Edits to a minibinder against a PhzF family protein

The target is a PhzF family phenazine biosynthesis protein from Pseudomonas aeruginosa.

Target sequence: MSRRYWQLDVFAERPLTGNGLAVFDDASALDDAAMQAWTRELRQFESIFLLPGDDPRAFRARIFTLEEELPFAGHPLLGAAALLHHLRGGDNEQHWTLHLASKSVALRSVRAGSGFYAEMDQGRAEFGATPDAGTCRWFAEAFSLSANDLSGHPPRVVSTGLPYLLLPVTAEALGRARQVNDLQEALDKLGAAFVYLLDVDGREGRTWDNLGLVEDEATASLSHIHI

Starting binder sequence: RIRVRITIEVDDDGVRIDVEPEEIDDEDDDIVVLPNVVVLYEDSRGRLIVQELLLIFAKNDDGEWENVAIIVEGKWELRERR

Here is the predicted structure of the unmutated complex.
């Protein structure tokens, strides 16, 4: 008898690179060795195993990589919450508690038209480094822009699991931007993984991989804002 | 505290994700970032899609918060296996 699980197959590589994920929505029949063995057999970067209890909105959760169990990983938990809401239906807004070995995580999922969204009760990202004027100019020039193309909003590194340099530019500059330098060393020095050019007033953005070979059109197309 | 409302519309041309802030309690910043948001929807070809989002908000000229960017940090097709 096959075991039911849910596999998330990655659509794209960098900069939209995500890791593959398997979700076992009821792993109560599996021991630790089986969970690790399933993760290796599925060849997914991560697997999350949900263990139901008496409360239908609370689960024990175990997260494994190919090599070991992790104490915590953000997107597996969020993917699980959205999936659970999709599978179970019910109220428009659901609240979940996932118990990991070291802590419990509260999650919220909501029906959103024909789909669902989920969020963790972690609050906002903290800001990291604030690049100096010379660094900001270097990045502007790396996109065939100048310091005059930077808008009035301060550039900032956003400290997340994958830190971004937010580089606000004018609307006209966003349209002209073309990456002409390898960003990797400059980003490493700043403690950022990517740069995101942002037209705050026009509510659009563009990003590329750090070598400038692929523009991420999915991110740019989804930056549409309603007023 | 940050609270949002997301609407997902799917048609033959693609997917549209609209983000509206319901509550952002911040008086010190002009930009706020909400990480770790996941959406799940069925696309026009019947595939279940999961995306991880990072949401960026800024104040408009009236001092109201608006979503100014959605960064897609990951995108997956979700498949049931047995």
């Amino acid at each position: 008898m096959s075991r039911r699980y849910w596999q998330l197959d990655v659509f794209a590589e960098r900069p939209l690179t995500g890791n593959g994920l398997a979700v076992f929505d009821d792993a109560s029949a599996l021991d630790d060795a089986a969970m690790q063995a399933w993760t290796r057999e599925l060849r997914q970067f991560e697997s999350i195993f949900l263990l139901p209890g008496d409360d239908p909105r609370a689960f024990r959760a175990r997260i494994f990589t190919l090599e070991e169990e992790l104490p915590f990983a953000g997107h597996p938990l969020l993917g699980a919450a959205a999936l659970l809401h999709h599978l179970r239906g019910g109220d428009n807004e659901q609240h979940w508690t996932l118990h990991l070995a070291s802590k419990s995580v509260a999650l919220r999922s909501v029906r959103a038209g024909s789909g669902f969204y989920a969020e963790m009760d972690q609050g906002r990202a903290e800001f990291g480094a604030t690049p100096d004027a010379g660094t900001c100019r270097w990045f502007a020039e790396a996109f065939s822009l100048s310091a005059n193309d930077l808008s009035g909003h301060p550039p900032r590194v956003v400290s997340t699991g994958l830190p971004y340099l937010l580089l606000p530019v004018t609307a006209e500059a966003l349209g002209r931007a073309r990456q002409v330098n390898d960003l990797q060393e400059a980003l490493d020095k700043l403690g950022a993984a990517f740069v995101y050019l942002l037209d705050v007033d026009g509510r659009e953005g563009r990003t590329w991989d750090n070598l400038g070979l692929v523009e991420d059109e999915a991110t740019a197309s989804l930056s549409h804002i309603h007023i | 505290r940050i609270r949002v409302r997301i609407t997902i519309e799917v048609d033959d041309d693609g997917v549209r994700i609209d983000v509206e802030p319901e509550e952002i309690d911040d008086e010190d910043d002009d930009i706020v970032v909400l990480p770790n948001v996941v959406v799940l929807y069925e696309d026009s070809r019947g595939r279940l899609i999961v995306q991880e989002l990072l949401l960026i908000f800024a104040k408009n000229d009236d001092g109201e918060w608006e979503n100014v960017a959605i960064i897609v940090e990951g995108k997956w097709e979700l498949r049931e296996r047995r």

All structures and binding effects here are computed rather than measured, so experiments might show something different.

The first candidate makes the binder edits I8V and V15G, and predicted binding is weaker. Val8 keeps a backbone hydrogen bond with target Ala112 and adds one to Ser114, but loses isoleucine's packing against Ala112 and Gly115. Binder position 15 has no steady contact either way, though glycine may loosen its strand. Either edit could be responsible, and neither is kept.

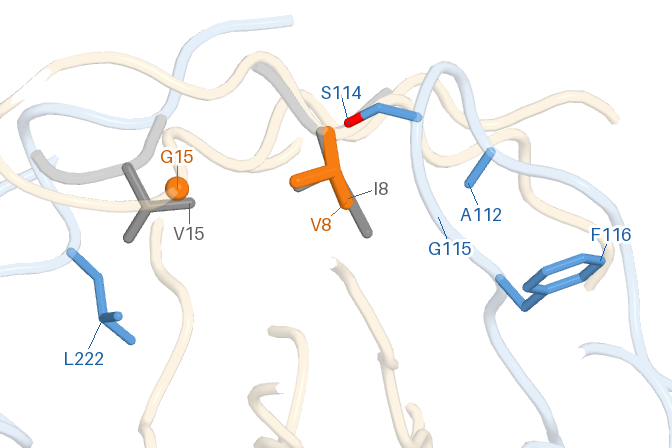
I8V and V15G near target Ala112, Gly115 and Leu222, with old side chains gray, new ones orange and target residues blue. In every panel, a dashed line is a polar contact in that particular model; a bond that most other predictions lack is treated as absent in the text.

With V4A and Q51M, predicted affinity rises. Ala4 retains a backbone hydrogen bond to target Tyr117 and adds one to Arg108, which also gains a salt bridge with binder Glu22. Met51 only grazes target Ile227, whereas glutamine had no steady partner. Alanine may let the first strand settle closer, but its effect is not isolated. This becomes the best design so far.

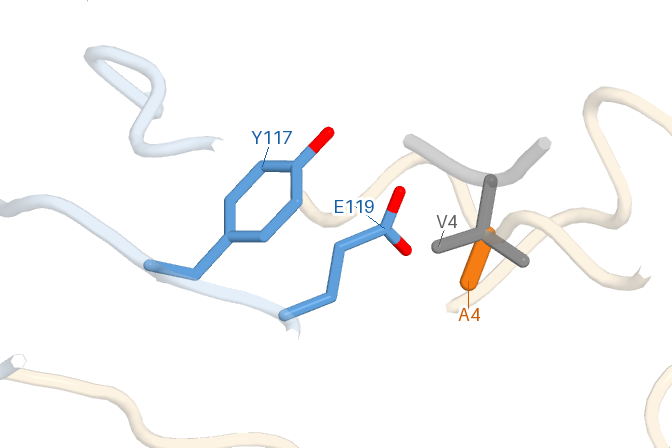
V4A beside target Tyr117 and Glu119.

I6V and E80R leave predicted binding about the same and are not kept. Valine rests on target Tyr117 as isoleucine did. Arg80 still lies against target Trp6, but replaces a salt bridge to Arg4 with two neighboring positive charges, at no evident net cost.

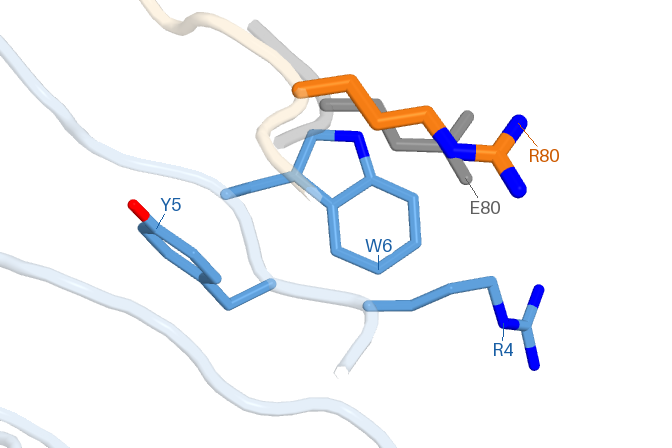
E80R beside target Arg4 and Trp6.

Next come A4V and R82S, with little change in predicted affinity. Target Arg108 loses its bonds to binder residues 4 and 22, while binder position 82 only brushes the target's N-terminus before and after. Since restoring valine is tolerated, Ala4 alone may not explain the earlier gain. The best design so far stands.

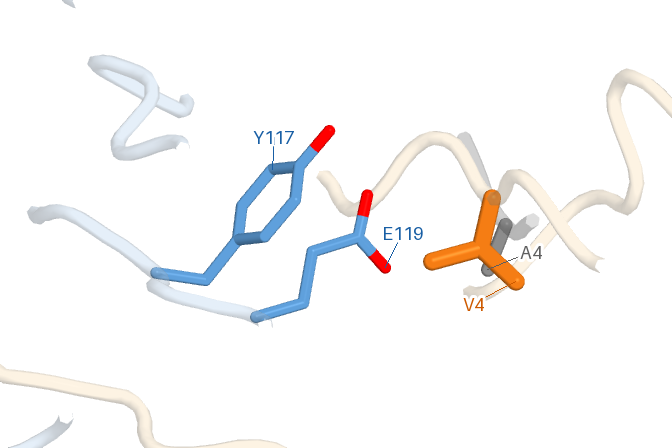
A4V beside target Tyr117 and Glu119.

The single edit N67F is favored by the calculation and carried forward. Like asparagine, Phe67 in the sixth strand makes a backbone hydrogen bond to target Arg203 and lies against Ser223, so its own contacts do not explain the gain. The effect may be indirect: binder Val15 now meets target Ile227, and binder Asp30 and Ile31 engage target His153.

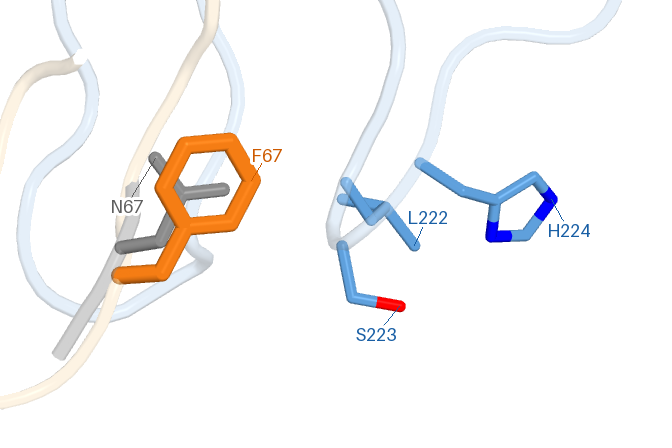
N67F near target Leu222, Ser223 and His224.

Predicted affinity holds steady with V15I and E80S, which are dropped. Ile15 loses valine's backbone pairing and packing with target Ile227. Ser80 stays against target Trp6 but has no charge to pair with Arg4. A new salt bridge between binder Asp29 and target Arg124 may help compensate.

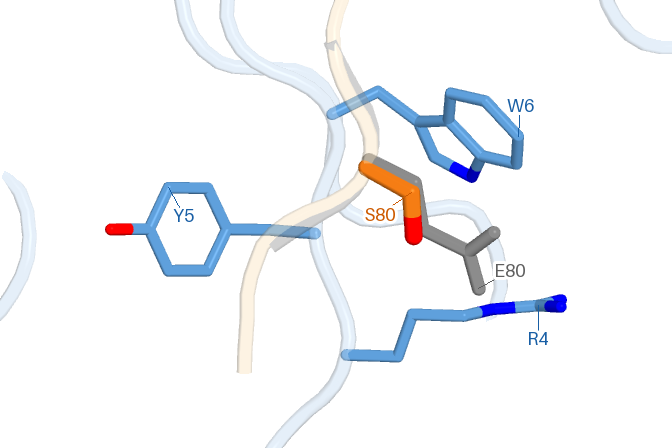
E80S beside target Arg4 and Trp6.

D13S with R16Q is neutral in the calculation and is set aside. In a binder loop, Ser13 gives up aspartate's faint contact with target His226 and Ile227. Gln16 rests on target His224 as arginine did, suggesting that this contact needs no positive charge.

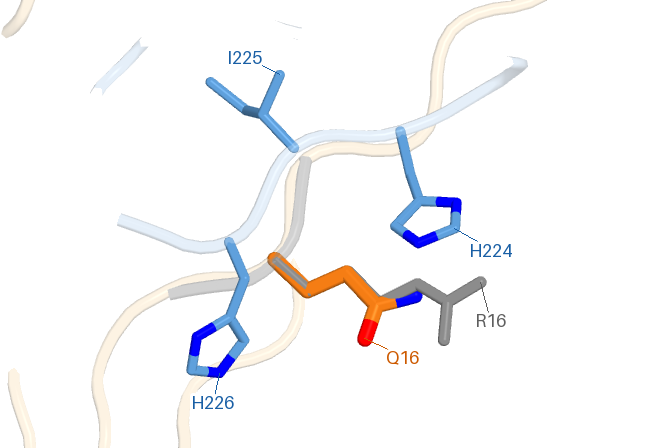
R16Q near target His224, Ile225 and His226.

The candidate with L34K and L40M is predicted to bind more tightly. In the third strand, Leu34 hardly reached target Glu119, whereas the positive lysine forms a salt bridge with it. In the fourth, flexible Met40 keeps leucine's backbone pairing with target Phe116 and its packing on helix residues Ala82 and His86, while trading side-chain contact with Leu83 for Phe116. Either edit could contribute, and both enter the best design so far.

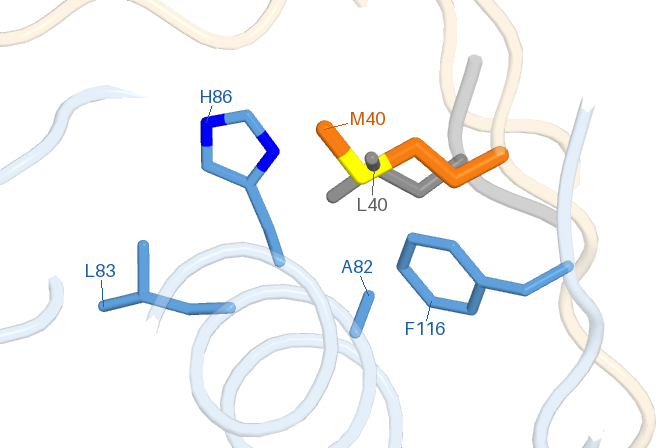
L40M among target Ala82, Leu83, His86 and Phe116.

D13F and E27Q make no appreciable difference to predicted binding, and neither is retained. Phe13 loses aspartate's backbone hydrogen bond to target His226 and finds no steady partner for its ring. In another binder loop, Gln27 replaces glutamate's salt bridge and packing with a hydrogen bond to the same target residue, Arg124.

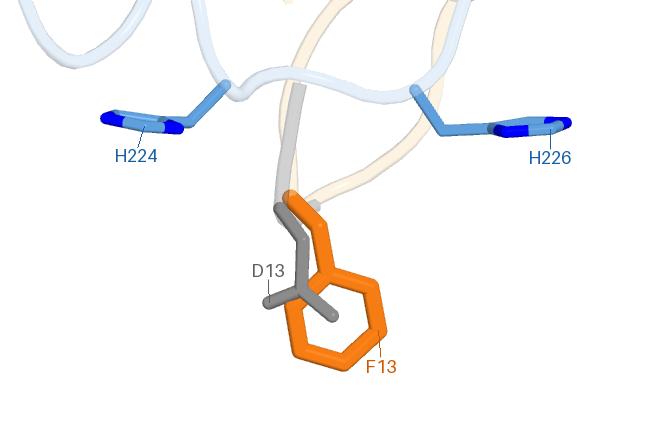
D13F near target His224 and His226.

With V15Y and R16Q, predicted affinity stays level. Tyr15 preserves valine's backbone pairing and packing with target Ile225, so the larger side chain adds no new partner. Gln16 only skims target Ser223 and His224, where arginine packed. The best design so far is unchanged.

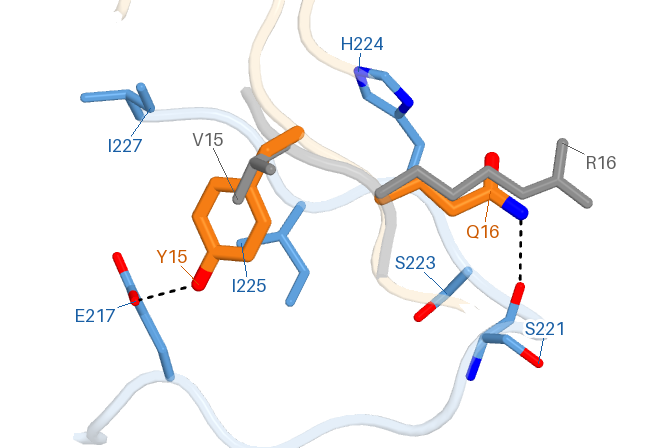
V15Y and R16Q near target Ser223, His224 and Ile225.

The calculation is indifferent to N36D and E73I, so both are left behind. In its loop, Asp36 keeps the backbone pairing with target Met120 but loses contact with Leu78. Ile73 exchanges glutamate's hydrogen bond to target Thr160 for nonpolar contact with Leu162 and Tyr164, perhaps an even trade.

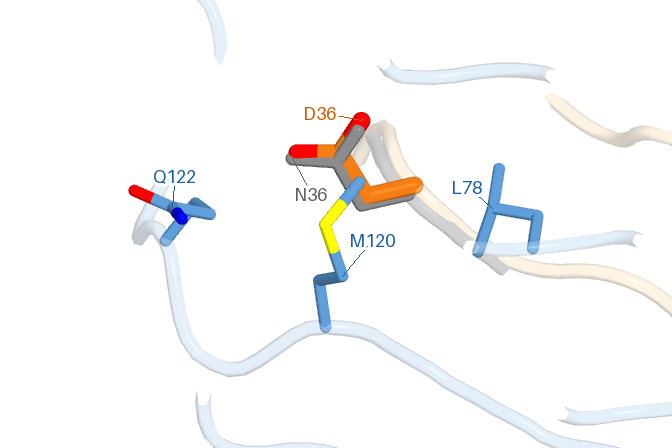
N36D near target Leu78, Met120 and Gln122.

E27Q and R47M give essentially unchanged predicted binding and are not adopted. Gln27 still lies against target Arg124, with a hydrogen bond in place of the salt bridge. Met47 loses arginine's contact with target Phe11, which may matter little because other binder residues also cover that ring.

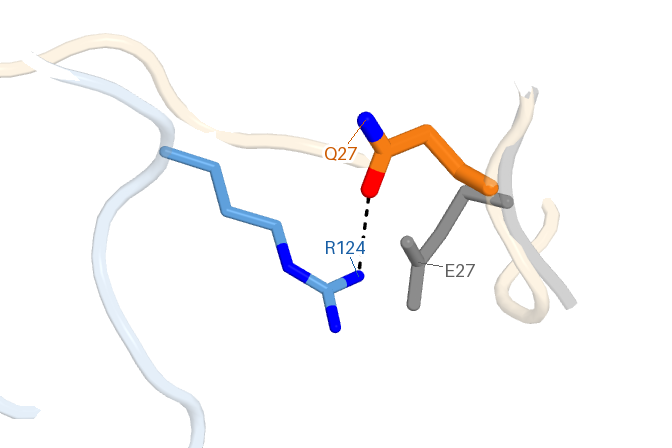
E27Q beside target Arg124.

I6V alone leaves predicted affinity about where it was. The shorter side chain still reaches target Tyr117, though binder Ala4 loses its hydrogen bond there and the second strand loses packing on target Ile225. Isoleucine's extra carbon seems dispensable, but Ile6 stays.

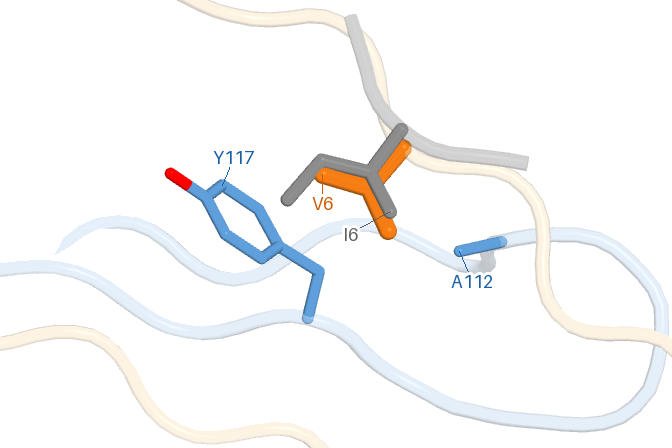
I6V near target Ala112 and Tyr117.

The candidate with E80D and R81F is predicted to bind about as tightly as the best design so far, which it does not replace. Asp80 preserves the salt bridge with target Arg4 and the contact with Trp6. Phe81 keeps arginine's backbone pairing and packing with target Tyr5 and also reaches Gln7, without evident benefit.

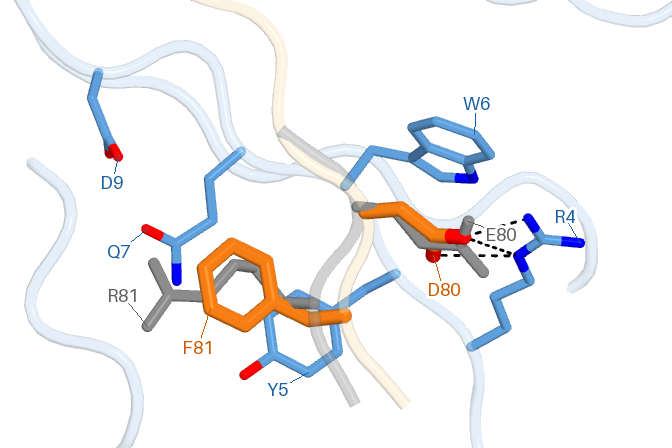
E80D and R81F along target Arg4, Tyr5, Trp6 and Gln7.

With G14I and V39W, predicted affinity falls, and both edits are discarded. Ile14 packs against target His224 and His226, where glycine made little contact, and Trp39 adds target Phe116 to valine's contact with Tyr117. However, binder Ile8 swaps its backbone bonds with target Ala112 and Ser114 for Gly113, and binder Ala4 loses its bond to target Tyr117. Added bulk may displace the first strand, though the two edits cannot be separated.

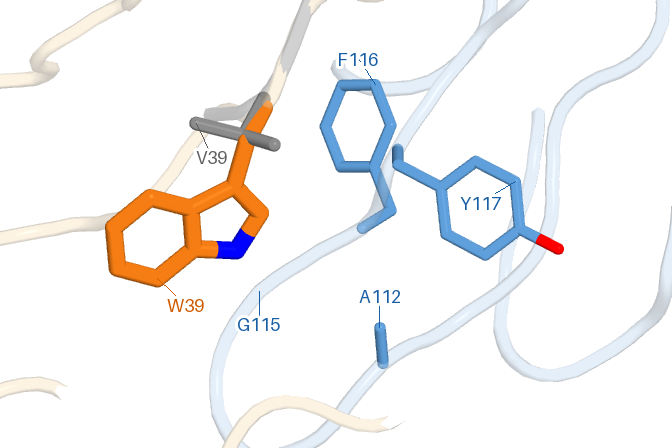
V39W near target Ala112, Phe116 and Tyr117.

I6Y and N36D produce no clear shift in predicted binding and are not kept. Tyr6 rests on target Tyr117 as isoleucine did, and Asp36 retains asparagine's contacts with target Leu78 and Met120. Both positions appear tolerant, even though binder Ala4 and Glu73 lose hydrogen bonds to the target.

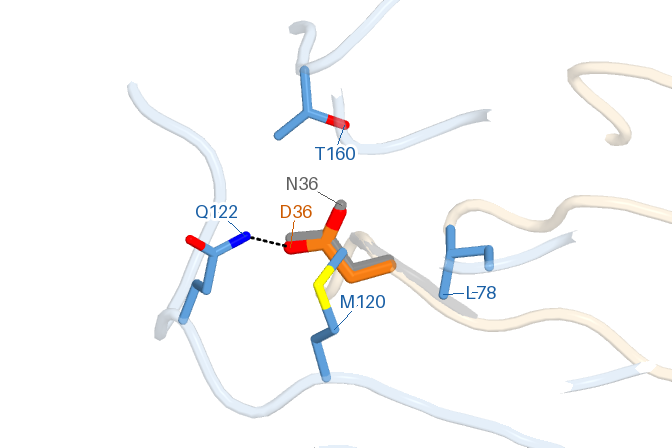
N36D near target Leu78, Met120 and Gln122.

The best design overall carries V4A, L34K, L40M, Q51M and N67F, and is predicted to bind far more tightly than the starting binder, with a confidently modelled interface.

Final binder sequence: RIRARITIEVDDDGVRIDVEPEEIDDEDDDIVVKPNVVVMYEDSRGRLIVMELLLIFAKNDDGEWEFVAIIVEGKWELRERR

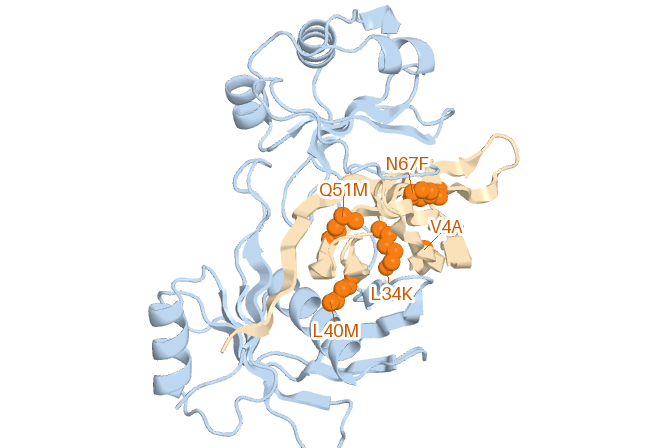
The final complex, with the target pale blue, the binder pale orange and side chains that differ from the start as orange spheres.

The predictions favor a binder that pairs its backbone with this target's. Binder residues 75, 77, 79 and 81 run along target Phe11 to Tyr5, while binder Ile8, Val33, Asn36, Val38 and Met40 pair with the target stretch from Ala112 to Ala125. Nonpolar side chains fill in around these bonds: binder Val38 and Met40 against the target helix around Ala82, binder Trp76 and Leu78 against target Leu8, and binder Ile56 and Ile71 against target Tyr196.

Phenylalanine at binder position 67 is favored on its own, for unclear reasons. Lys34, facing target Glu119, is favored together with Met40, as is Ala4 together with Met51. Binder position 6 accepts branched or aromatic side chains, and positions 16, 27, 36 and 80 tolerate changes of charge in the combinations tried. The predictions argue against shortening binder Ile8 while placing glycine at 15, and against adding bulk at both 14 and 39. Both pairs disturb the first strand's hold near target Ala112, which appears worth preserving even when a larger side chain offers new contacts.